# Shaping a nanobody against CutA1

A tyrosine on a helix of CutA1, a bacterial divalent ion tolerance protein, is the landmark of this binding site. Residues from the starting nanobody's framework and two of its binding loops, or CDRs, gather around it.

Target sequence: MVVLTTTDSEDVAAELASGLVAAGLAACVQIGGPVRSLYRWEGEVKDEREWQLWIKTTYERLPEVNRHIEREHPYEVPEVLALPVLAGSEAYLDWVSEQTAR

Starting nanobody: EVQLVESGGGLVQPGGSLRLSCTTSTSLSDIDAFGWYRQAPGKQRELVASIDGEIFTHYADSMKGRFTISRDNARNTVFLEMNNLTTEDTAVYYCNALQWDPRGGLDEYWGQGTQVTVSS

Backbone model:
């Protein structure tokens, strides 16, 4: 399972990622960016610089991952998307399961 | 609040098959994902299978090819078909459900479990 979240600070992204890995809630968090985010907010098109977190985790840990993001993410309403993995290399998916096992 | 009730457990001989049922108090379309877990005596609870949305299934390695998770929206029921059972599959099996609430929380629901015993 991959969880996506986004922040407007590389340092905050690094803190979130470090917290998730250290707690065993993610096997890996890749920080991508900067990205250019265009979106409508309160009648205006915003054009912002953000950093993406690609969180490699499991069904089993998803509630804890979401709770960690809710507590630690600086946004009032953070983007949190859970993406199922259709397929992947067996060794990689096994590694993700091992690193997130309780 | 979502209530989950498991059924279909029992005693079966090695090599046998069982189908577990998990009936929900709400439409399955209102729930984002389901999982089956098991807990053998003296062991930690472990994920056996999950289904995200309608079609994205995942299985623990030791269950691949033997177990099948599925759902029947008309009956509000999620199934676990278990084939070629061994004594190591003896456990209490739990149904689990995940639901995003409108404010971004992720709610988790558990059934009370159903006993599966594989013995010769």
């Amino acid at each position: 399972m991959v969880v996506l979240t986004t922040t407007d600070s590389e340092d905050v992204a690094a803190e979130l990622a470090s917290g998730l890995v250290a707690a065993g809630l993610a096997a890996c968090v890749q920080i991508g960016g900067p990205v250019r985010s265009l979106y409508r907010w309160e009648g205006e098109v915003k054009d912002e610089r953000e950093w993406q977190l690609w969180i490699k985790t499991t069904y089993e840990r998803l509630p804890e991952v979401n709770r960690h993001i809710e507590r630690e993410h600086p946004y009032e309403v953070p983007e949190v998307l859970a993406l199922p993995v259709l397929a992947g290399s067996e060794a990689y998916l096994d590694w993700v399961s091992e690193q997130t096992a309780r | 609040e979502v209530q989950l009730v498991e059924s279909g457990g029992g005693l079966v001989q090695p090599g046998g098959s069982l189908r577990l049922s998990c009936t929900t108090s709400t439409s399955l379309s209102d729930i984002d994902a389901f999982g089956w877990y098991r807990q053998a005596p003296g062991k930690q609870r472990e994920l056996v299978a999950s289904i995200d949305g309608e079609i994205f299934t995942h299985y623990a390695d030791s269950m691949k090819g033997r177990f099948t998770i599925s759902r029947d929206n008309a009956r509000n029921t999620v199934f676990l078909e278990m084939n070629n059972l061994t004594t190591e599959d003896t456990a209490v099996y739990y149904c689990n459900a995940l639901q995003w609430d409108p404010r971004g929380g992720l709610d988790e629901y558990w059934g009370q479990g159903t006993q599966v015993t594989v013995s010769s």

All structures and binding outcomes here are computed predictions, not measurements. Numbering runs sequentially along each chain, without an antibody scheme, which makes the tyrosine target Y59. Every change is made in the binder, on the best design so far.

## 1. What does F56Y do in CDR2?

Binder F56 rests against target P84 and L86, and the change adds a hydroxyl to its ring. The predicted effect is neutral, so the starting design stays. Tyrosine meets the same two residues, suggesting that the shared ring does the work.

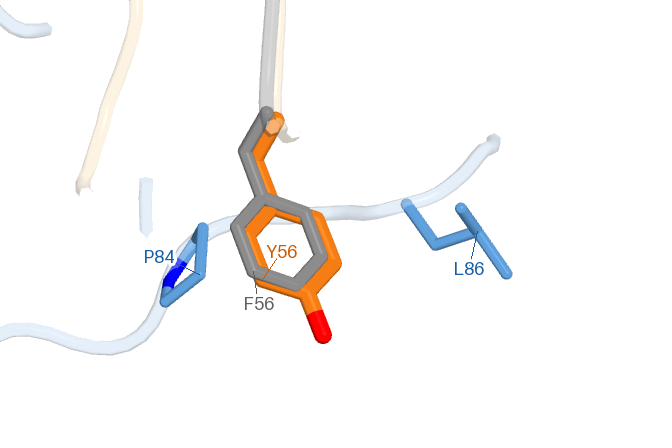
F56Y beside target P84 and L86, with the old side chain gray, the new one orange and the target's residues blue. Only one of the repeated predictions is pictured each time, with dashes for its possible hydrogen bonds; some don't hold up in repeat predictions, and the text doesn't count them.

## 2. How does G35V fare in CDR1?

Binder G35 hydrogen-bonds to target Y59 through its backbone. With valine here, the design is expected to be a much weaker binder. No reliable bound arrangement emerges, but a branched side chain plausibly takes up space that the tyrosine needs.

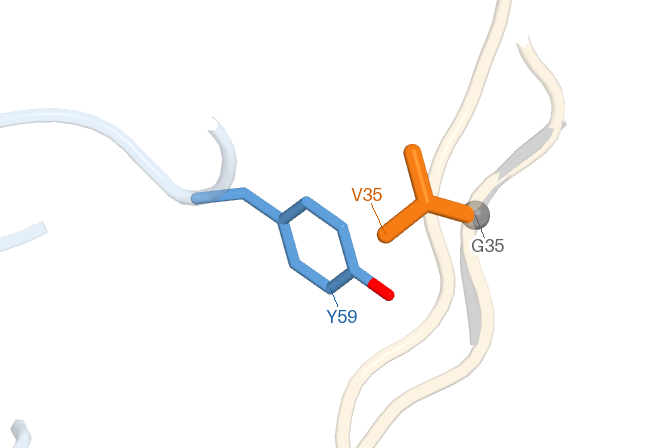
G35V laid onto the earlier design's pose, beside target Y59.

## 3. What comes of F34M/G35R/F56L?

Binder F34 grazes target Y59, G35 bonds to it, and F56 lies against target P84 and L86. The variant is far inferior by the score and cannot be placed with confidence. Arginine crowding the tyrosine would fit the previous trial, though the three changes cannot be separated.

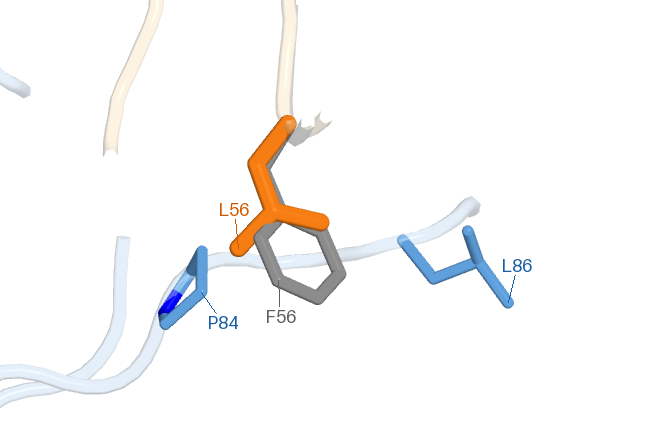
F56L laid onto the earlier design's pose, with target P84 and L86.

## 4. What happens with G104L in CDR3?

The backbone of binder G104 forms a hydrogen bond with target N66. The predicted effect of leucine is negative. That bond disappears and leucine only brushes target E70, although binder E108 gains contact with target P63. Glycine may allow a backbone shape that leucine resists.

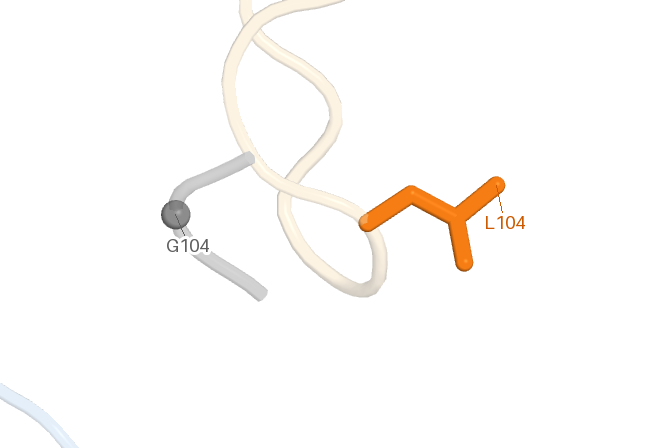
G104L, with the old binder laid onto the new pose.

## 5. Where does L28I/D52A/Q99I lead?

Binder D52 in CDR2 touches target P84, while binder L28 and Q99 have no lasting contact. The variant is about level by the score and is not kept. Alanine still touches the proline, and neither isoleucine engages the target. Any effect of removing the charge is either small or masked by the other changes.

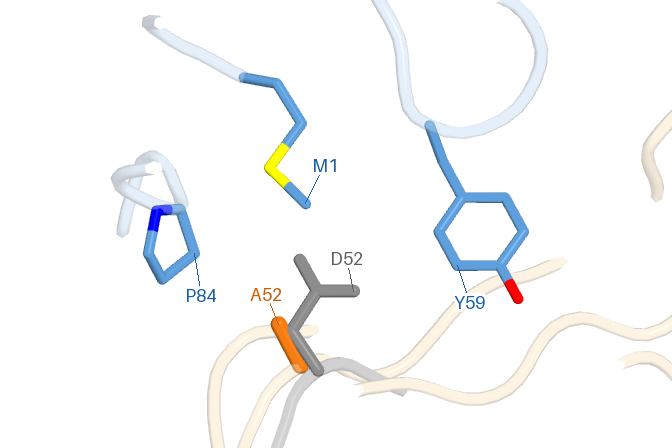
D52A among target M1, Y59 and P84.

## 6. What does the polar change G104Q bring?

Glutamine replaces binder G104, the backbone partner of target N66. This design is expected to be a weaker binder. Glutamine merely skims target E70, and both the bond to N66 and binder G105's bond to E70 are lost, while binder E108 reaches target P63. An amide side chain apparently cannot substitute for a well-placed backbone.

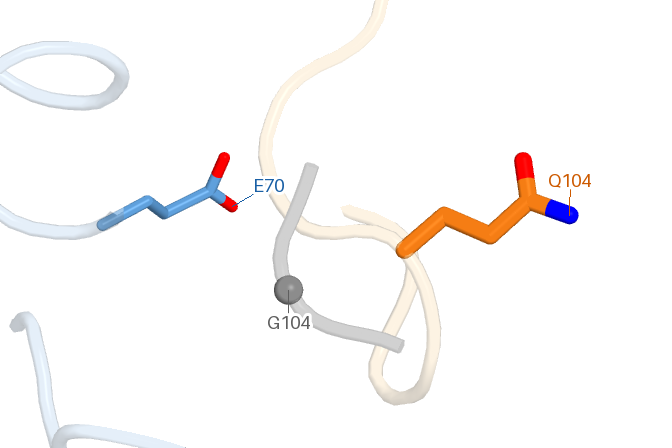
G104Q near target E70.

## 7. How does the site respond to F56R?

The ring of binder F56, against target P84 and L86, gives way to a flexible, positively charged chain. The result is inferior by the score.

Arginine bonds to the backbone of target V85 and L86 and leans on V85, and binder E108 meets target P63. However, binder Y37 leaves target E60, and binder G104 and G105 lose their hydrogen bonds. The new bonds may come at the price of shifting the whole interface.

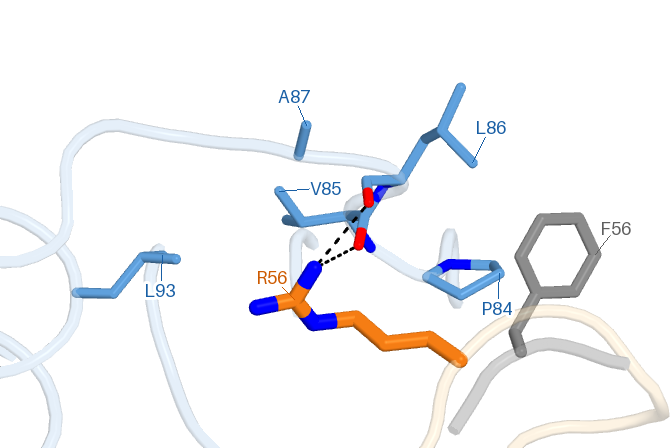
F56R with target P84, V85, L86, A87 and L93.

## 8. What follows from N96W/G104A/G105S?

These three CDR3 residues hydrogen-bond to target Y59, N66 and E70, respectively. The predicted effect is strongly negative, with no trustworthy model of the complex. Tryptophan could crowd the tyrosine, and replacing both glycines could restrict the loop, but neither cause is isolated.

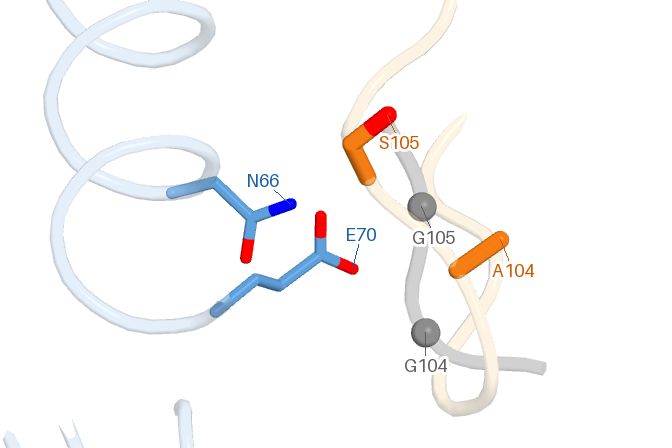
G104A and G105S laid onto the earlier design's pose, by target N66 and E70.

## 9. How does F34L/L98N/L106V turn out?

Binder F34 lightly touches target Y59, binder L98 presses against it, and binder L106 covers target L62, P63 and N66. The variant is expected to be a far weaker binder, and its position on the target is uncertain. Making one leucine polar and shortening the other probably erodes nonpolar packing, though F34L may also contribute.

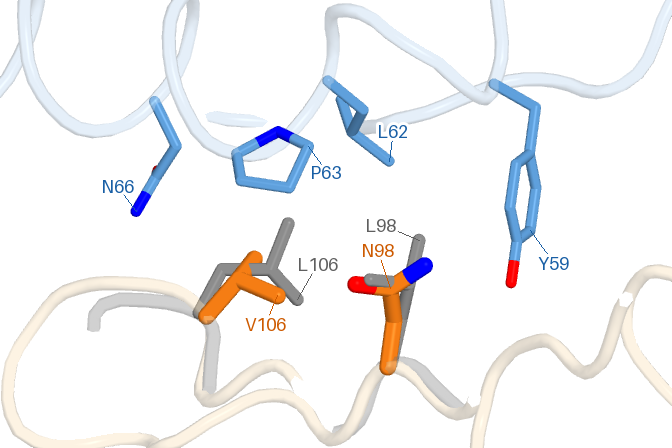
L106V and L98N laid onto the earlier design's pose, with target Y59, L62, P63 and N66.

## 10. What is the effect of N96F/W100T/L106G?

In CDR3, N96 bonds to target Y59, W100 sits against target N66 and V80, and L106 meets target L62, P63 and N66. By the score, this combination is greatly inferior. No dependable complex is predicted, perhaps because a hydrogen-bonding group and two large packing surfaces vanish together.

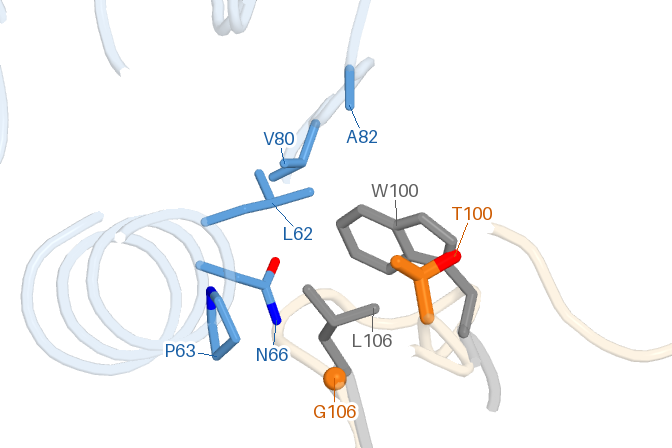
W100T and L106G laid onto the earlier design's pose, with target L62, P63, N66, V80 and A82.

## 11. What does D52V do?

Binder D52 holds a negative charge against the nonpolar ring of target P84. With valine, the design is expected to be a stronger binder, and it becomes the best design so far.

Valine touches the same proline, so the contacts alone do not explain the gain. It probably avoids the cost of shielding a charge from water while offering more nonpolar surface than the alanine of trial 5.

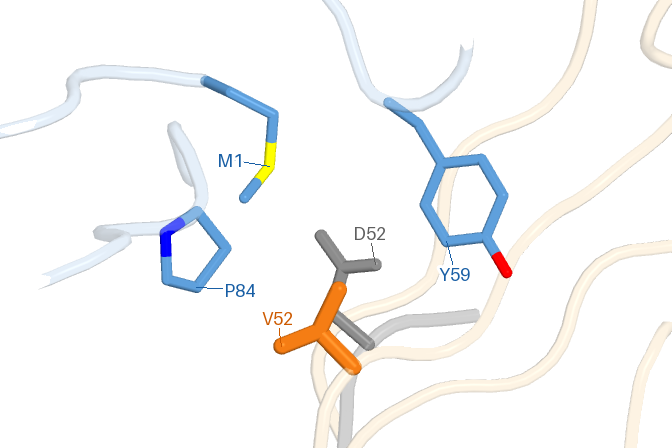
D52V among target M1, Y59 and P84.

## 12. Does size matter in V52F?

Binder V52, touching target P84, is exchanged for an aromatic residue. The predicted effect is negligible, and valine stays. Phenylalanine reaches target M1, Y59 and L62 as well as P84, so there seems to be room for a ring without any clear reward for its extra contacts.

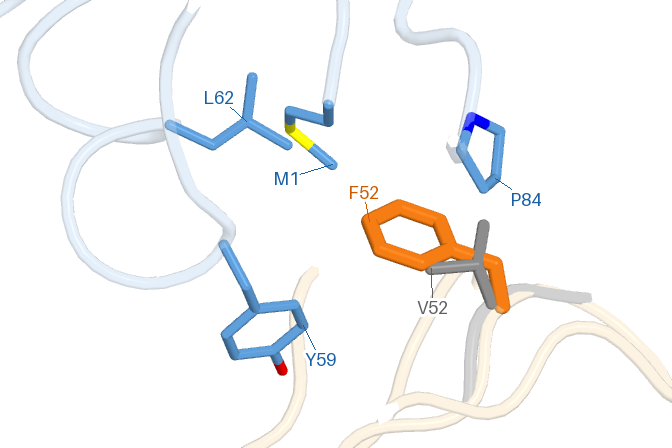
V52F with target M1, Y59, L62 and P84.

## 13. What happens when G104K adds a charge?

Lysine replaces binder G104, whose backbone bonds to target N66 near the acidic target E70. The design is inferior by the score. The bond is gone, and lysine makes only glancing contact with E70. Nonpolar, polar and charged replacements all fare alike, which points to a need for glycine's flexibility or small size.

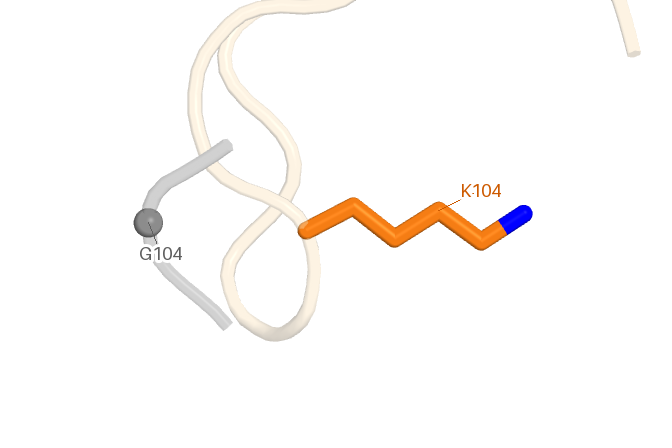
G104K, with the old binder laid onto the new pose.

## 14. How does L106E play out?

Binder L106 lies across target L62, P63 and N66. The predicted effect of glutamate is sharply negative. It finds no stable partner, and binder G104 and G105 lose their bonds. Binder L98 and W100 gain contact with target L62, and W100 with target V3. A charge likely sits poorly on this largely nonpolar patch, making the loop rearrange.

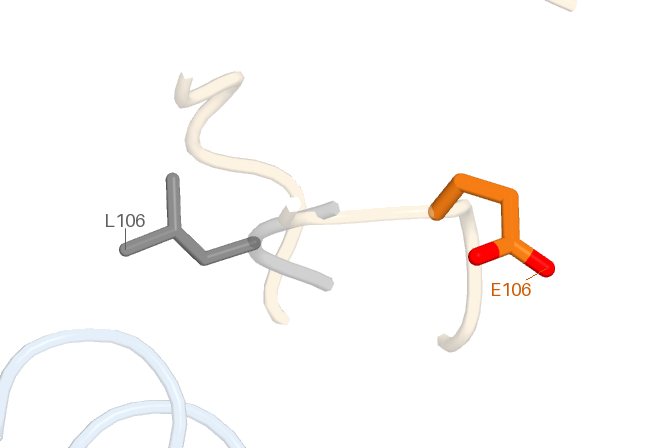
L106E, with the old binder laid onto the new pose.

## 15. What results from A33G/F56Y/D107N?

In the best design so far, binder A33 hardly reaches target Y59, binder F56 touches target P84, and binder D107 has no persistent contact. The variant is superior by the score, and all three changes are carried forward.

Binder G33 and F34 now make backbone hydrogen bonds to target Y59, which gains contact with binder V52 and loses it with binder Y37. Binder Y56 covers target P84 and L86, binder L98 reaches target L62, and N107 remains unengaged. Removing alanine's methyl may let CDR1 approach the tyrosine, although this trial cannot credit any one change.

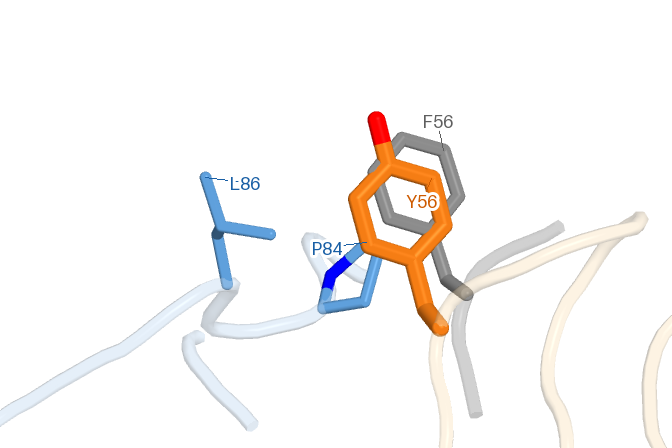
F56Y beside target P84 and L86.

## 16. What does G33I make of CDR1?

Binder G33 offers its backbone to target Y59 for a hydrogen bond. The isoleucine variant is expected to be a much weaker binder. Its side chain lies against the tyrosine, but the backbone bonds from binder positions 33 and 34 are lost. The added bulk probably holds the loop away.

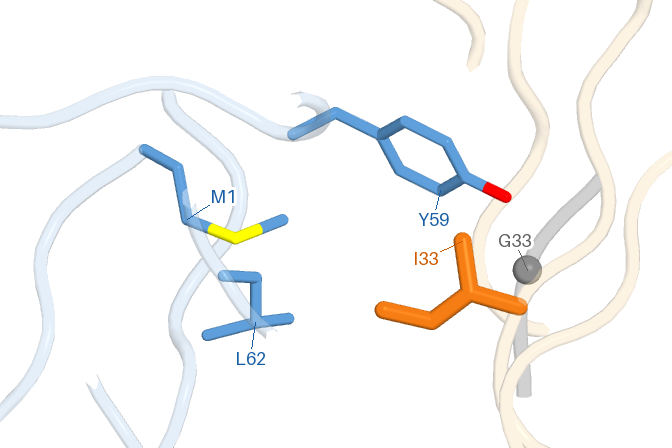
G33I with target M1, Y59 and L62.

## 17. And what about G33S?

Serine puts a small polar side chain on binder G33, a backbone partner of target Y59. The predicted effect is again strongly negative. Serine touches and hydrogen-bonds to the tyrosine, and binder Y37 regains contact with it. Yet binder F34 loses its backbone bond, and binder L98 leaves target L62 and P63. Even a small side chain seems to disturb the close fit.

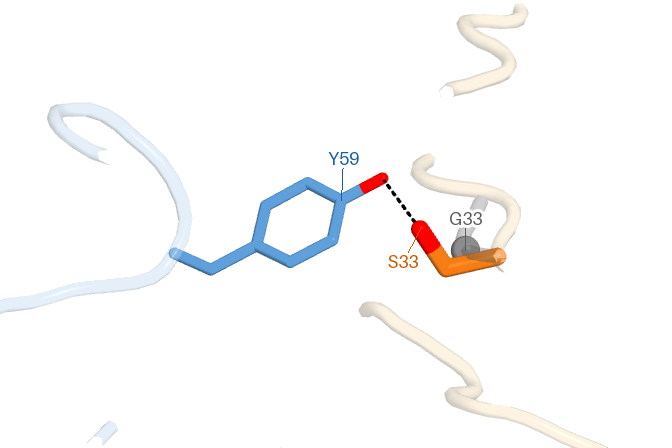
G33S beside target Y59.

## 18. How does Y56R compare?

Binder Y56 spans target P84 and L86. With arginine instead, the design is expected to be a weaker binder. Only the contact with P84 remains. Together with trial 7, this suggests that a flat ring suits these nonpolar residues better than a charged chain does.

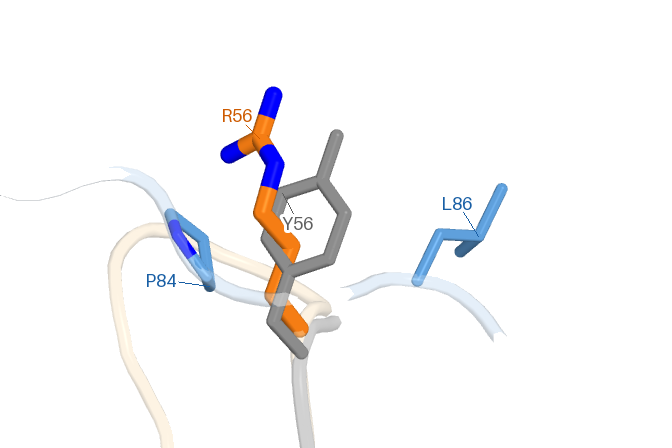
Y56R beside target P84 and L86.

## 19. What does G35D do?

Aspartate replaces binder G35, whose backbone bonds to target Y59. The variant is far inferior by the score, and no convincing placement is found. Valine, aspartate and the arginine-containing combination share this outcome, so lack of room is a likelier explanation than any particular charge.

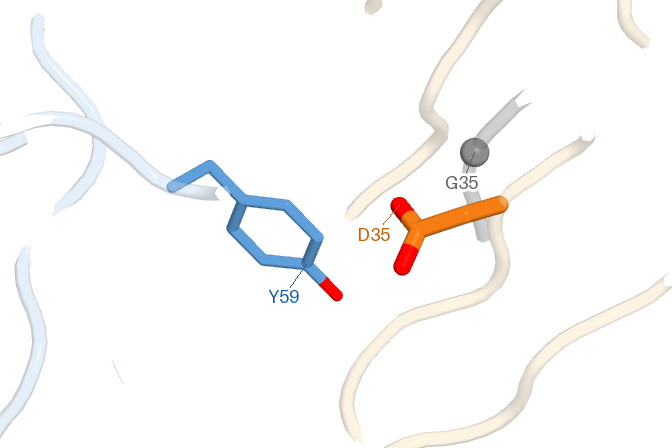
G35D laid onto the earlier design's pose, beside target Y59.

## Which design stands at the end?

The overall best is the design from trial 15, carrying A33G/D52V/F56Y/D107N. It is expected to be a much stronger binder than the start, though confidence in its modelled interface is only moderate.

Final nanobody: EVQLVESGGGLVQPGGSLRLSCTTSTSLSDIDGFGWYRQAPGKQRELVASIVGEIYTHYADSMKGRFTISRDNARNTVFLEMNNLTTEDTAVYYCNALQWDPRGGLNEYWGQGTQVTVSS

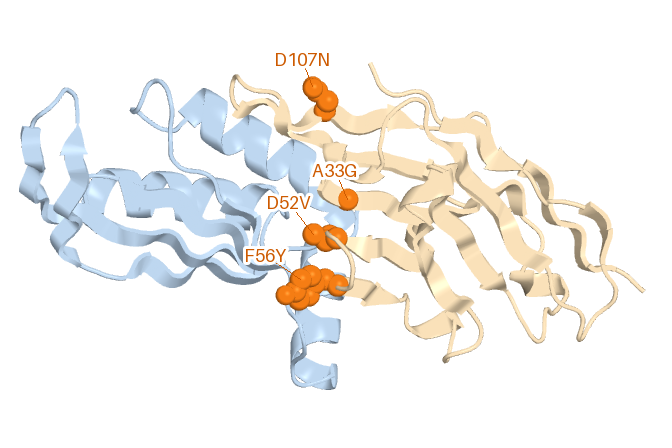
The whole final complex, with the target pale blue, the binder pale orange and the side chains that differ from the start as orange spheres.

## What does this target want from a binder?

The predictions favor a close backbone fit around target Y59. Glycines at binder positions 33 and 35 appear to let residues 33 to 35 hydrogen-bond to it, with binder N96 adding a bond and L98 a nonpolar surface. Those last two, like binder W100, are changed only in combinations, so their individual importance is uncertain.

Near target P84 and L86, the predictions favor a nonpolar residue such as valine or phenylalanine at binder position 52 and an aromatic ring at 56. Along the target helix bearing L62, P63, N66 and E70, they favor leucine at binder position 106 and glycine at 104, whose backbone bonds to the helix alongside that of binder G105.

The changes to avoid, by these predictions, are side chains at binder positions 33, 35 and 104, an acidic residue at 52 or 106, and arginine at 56.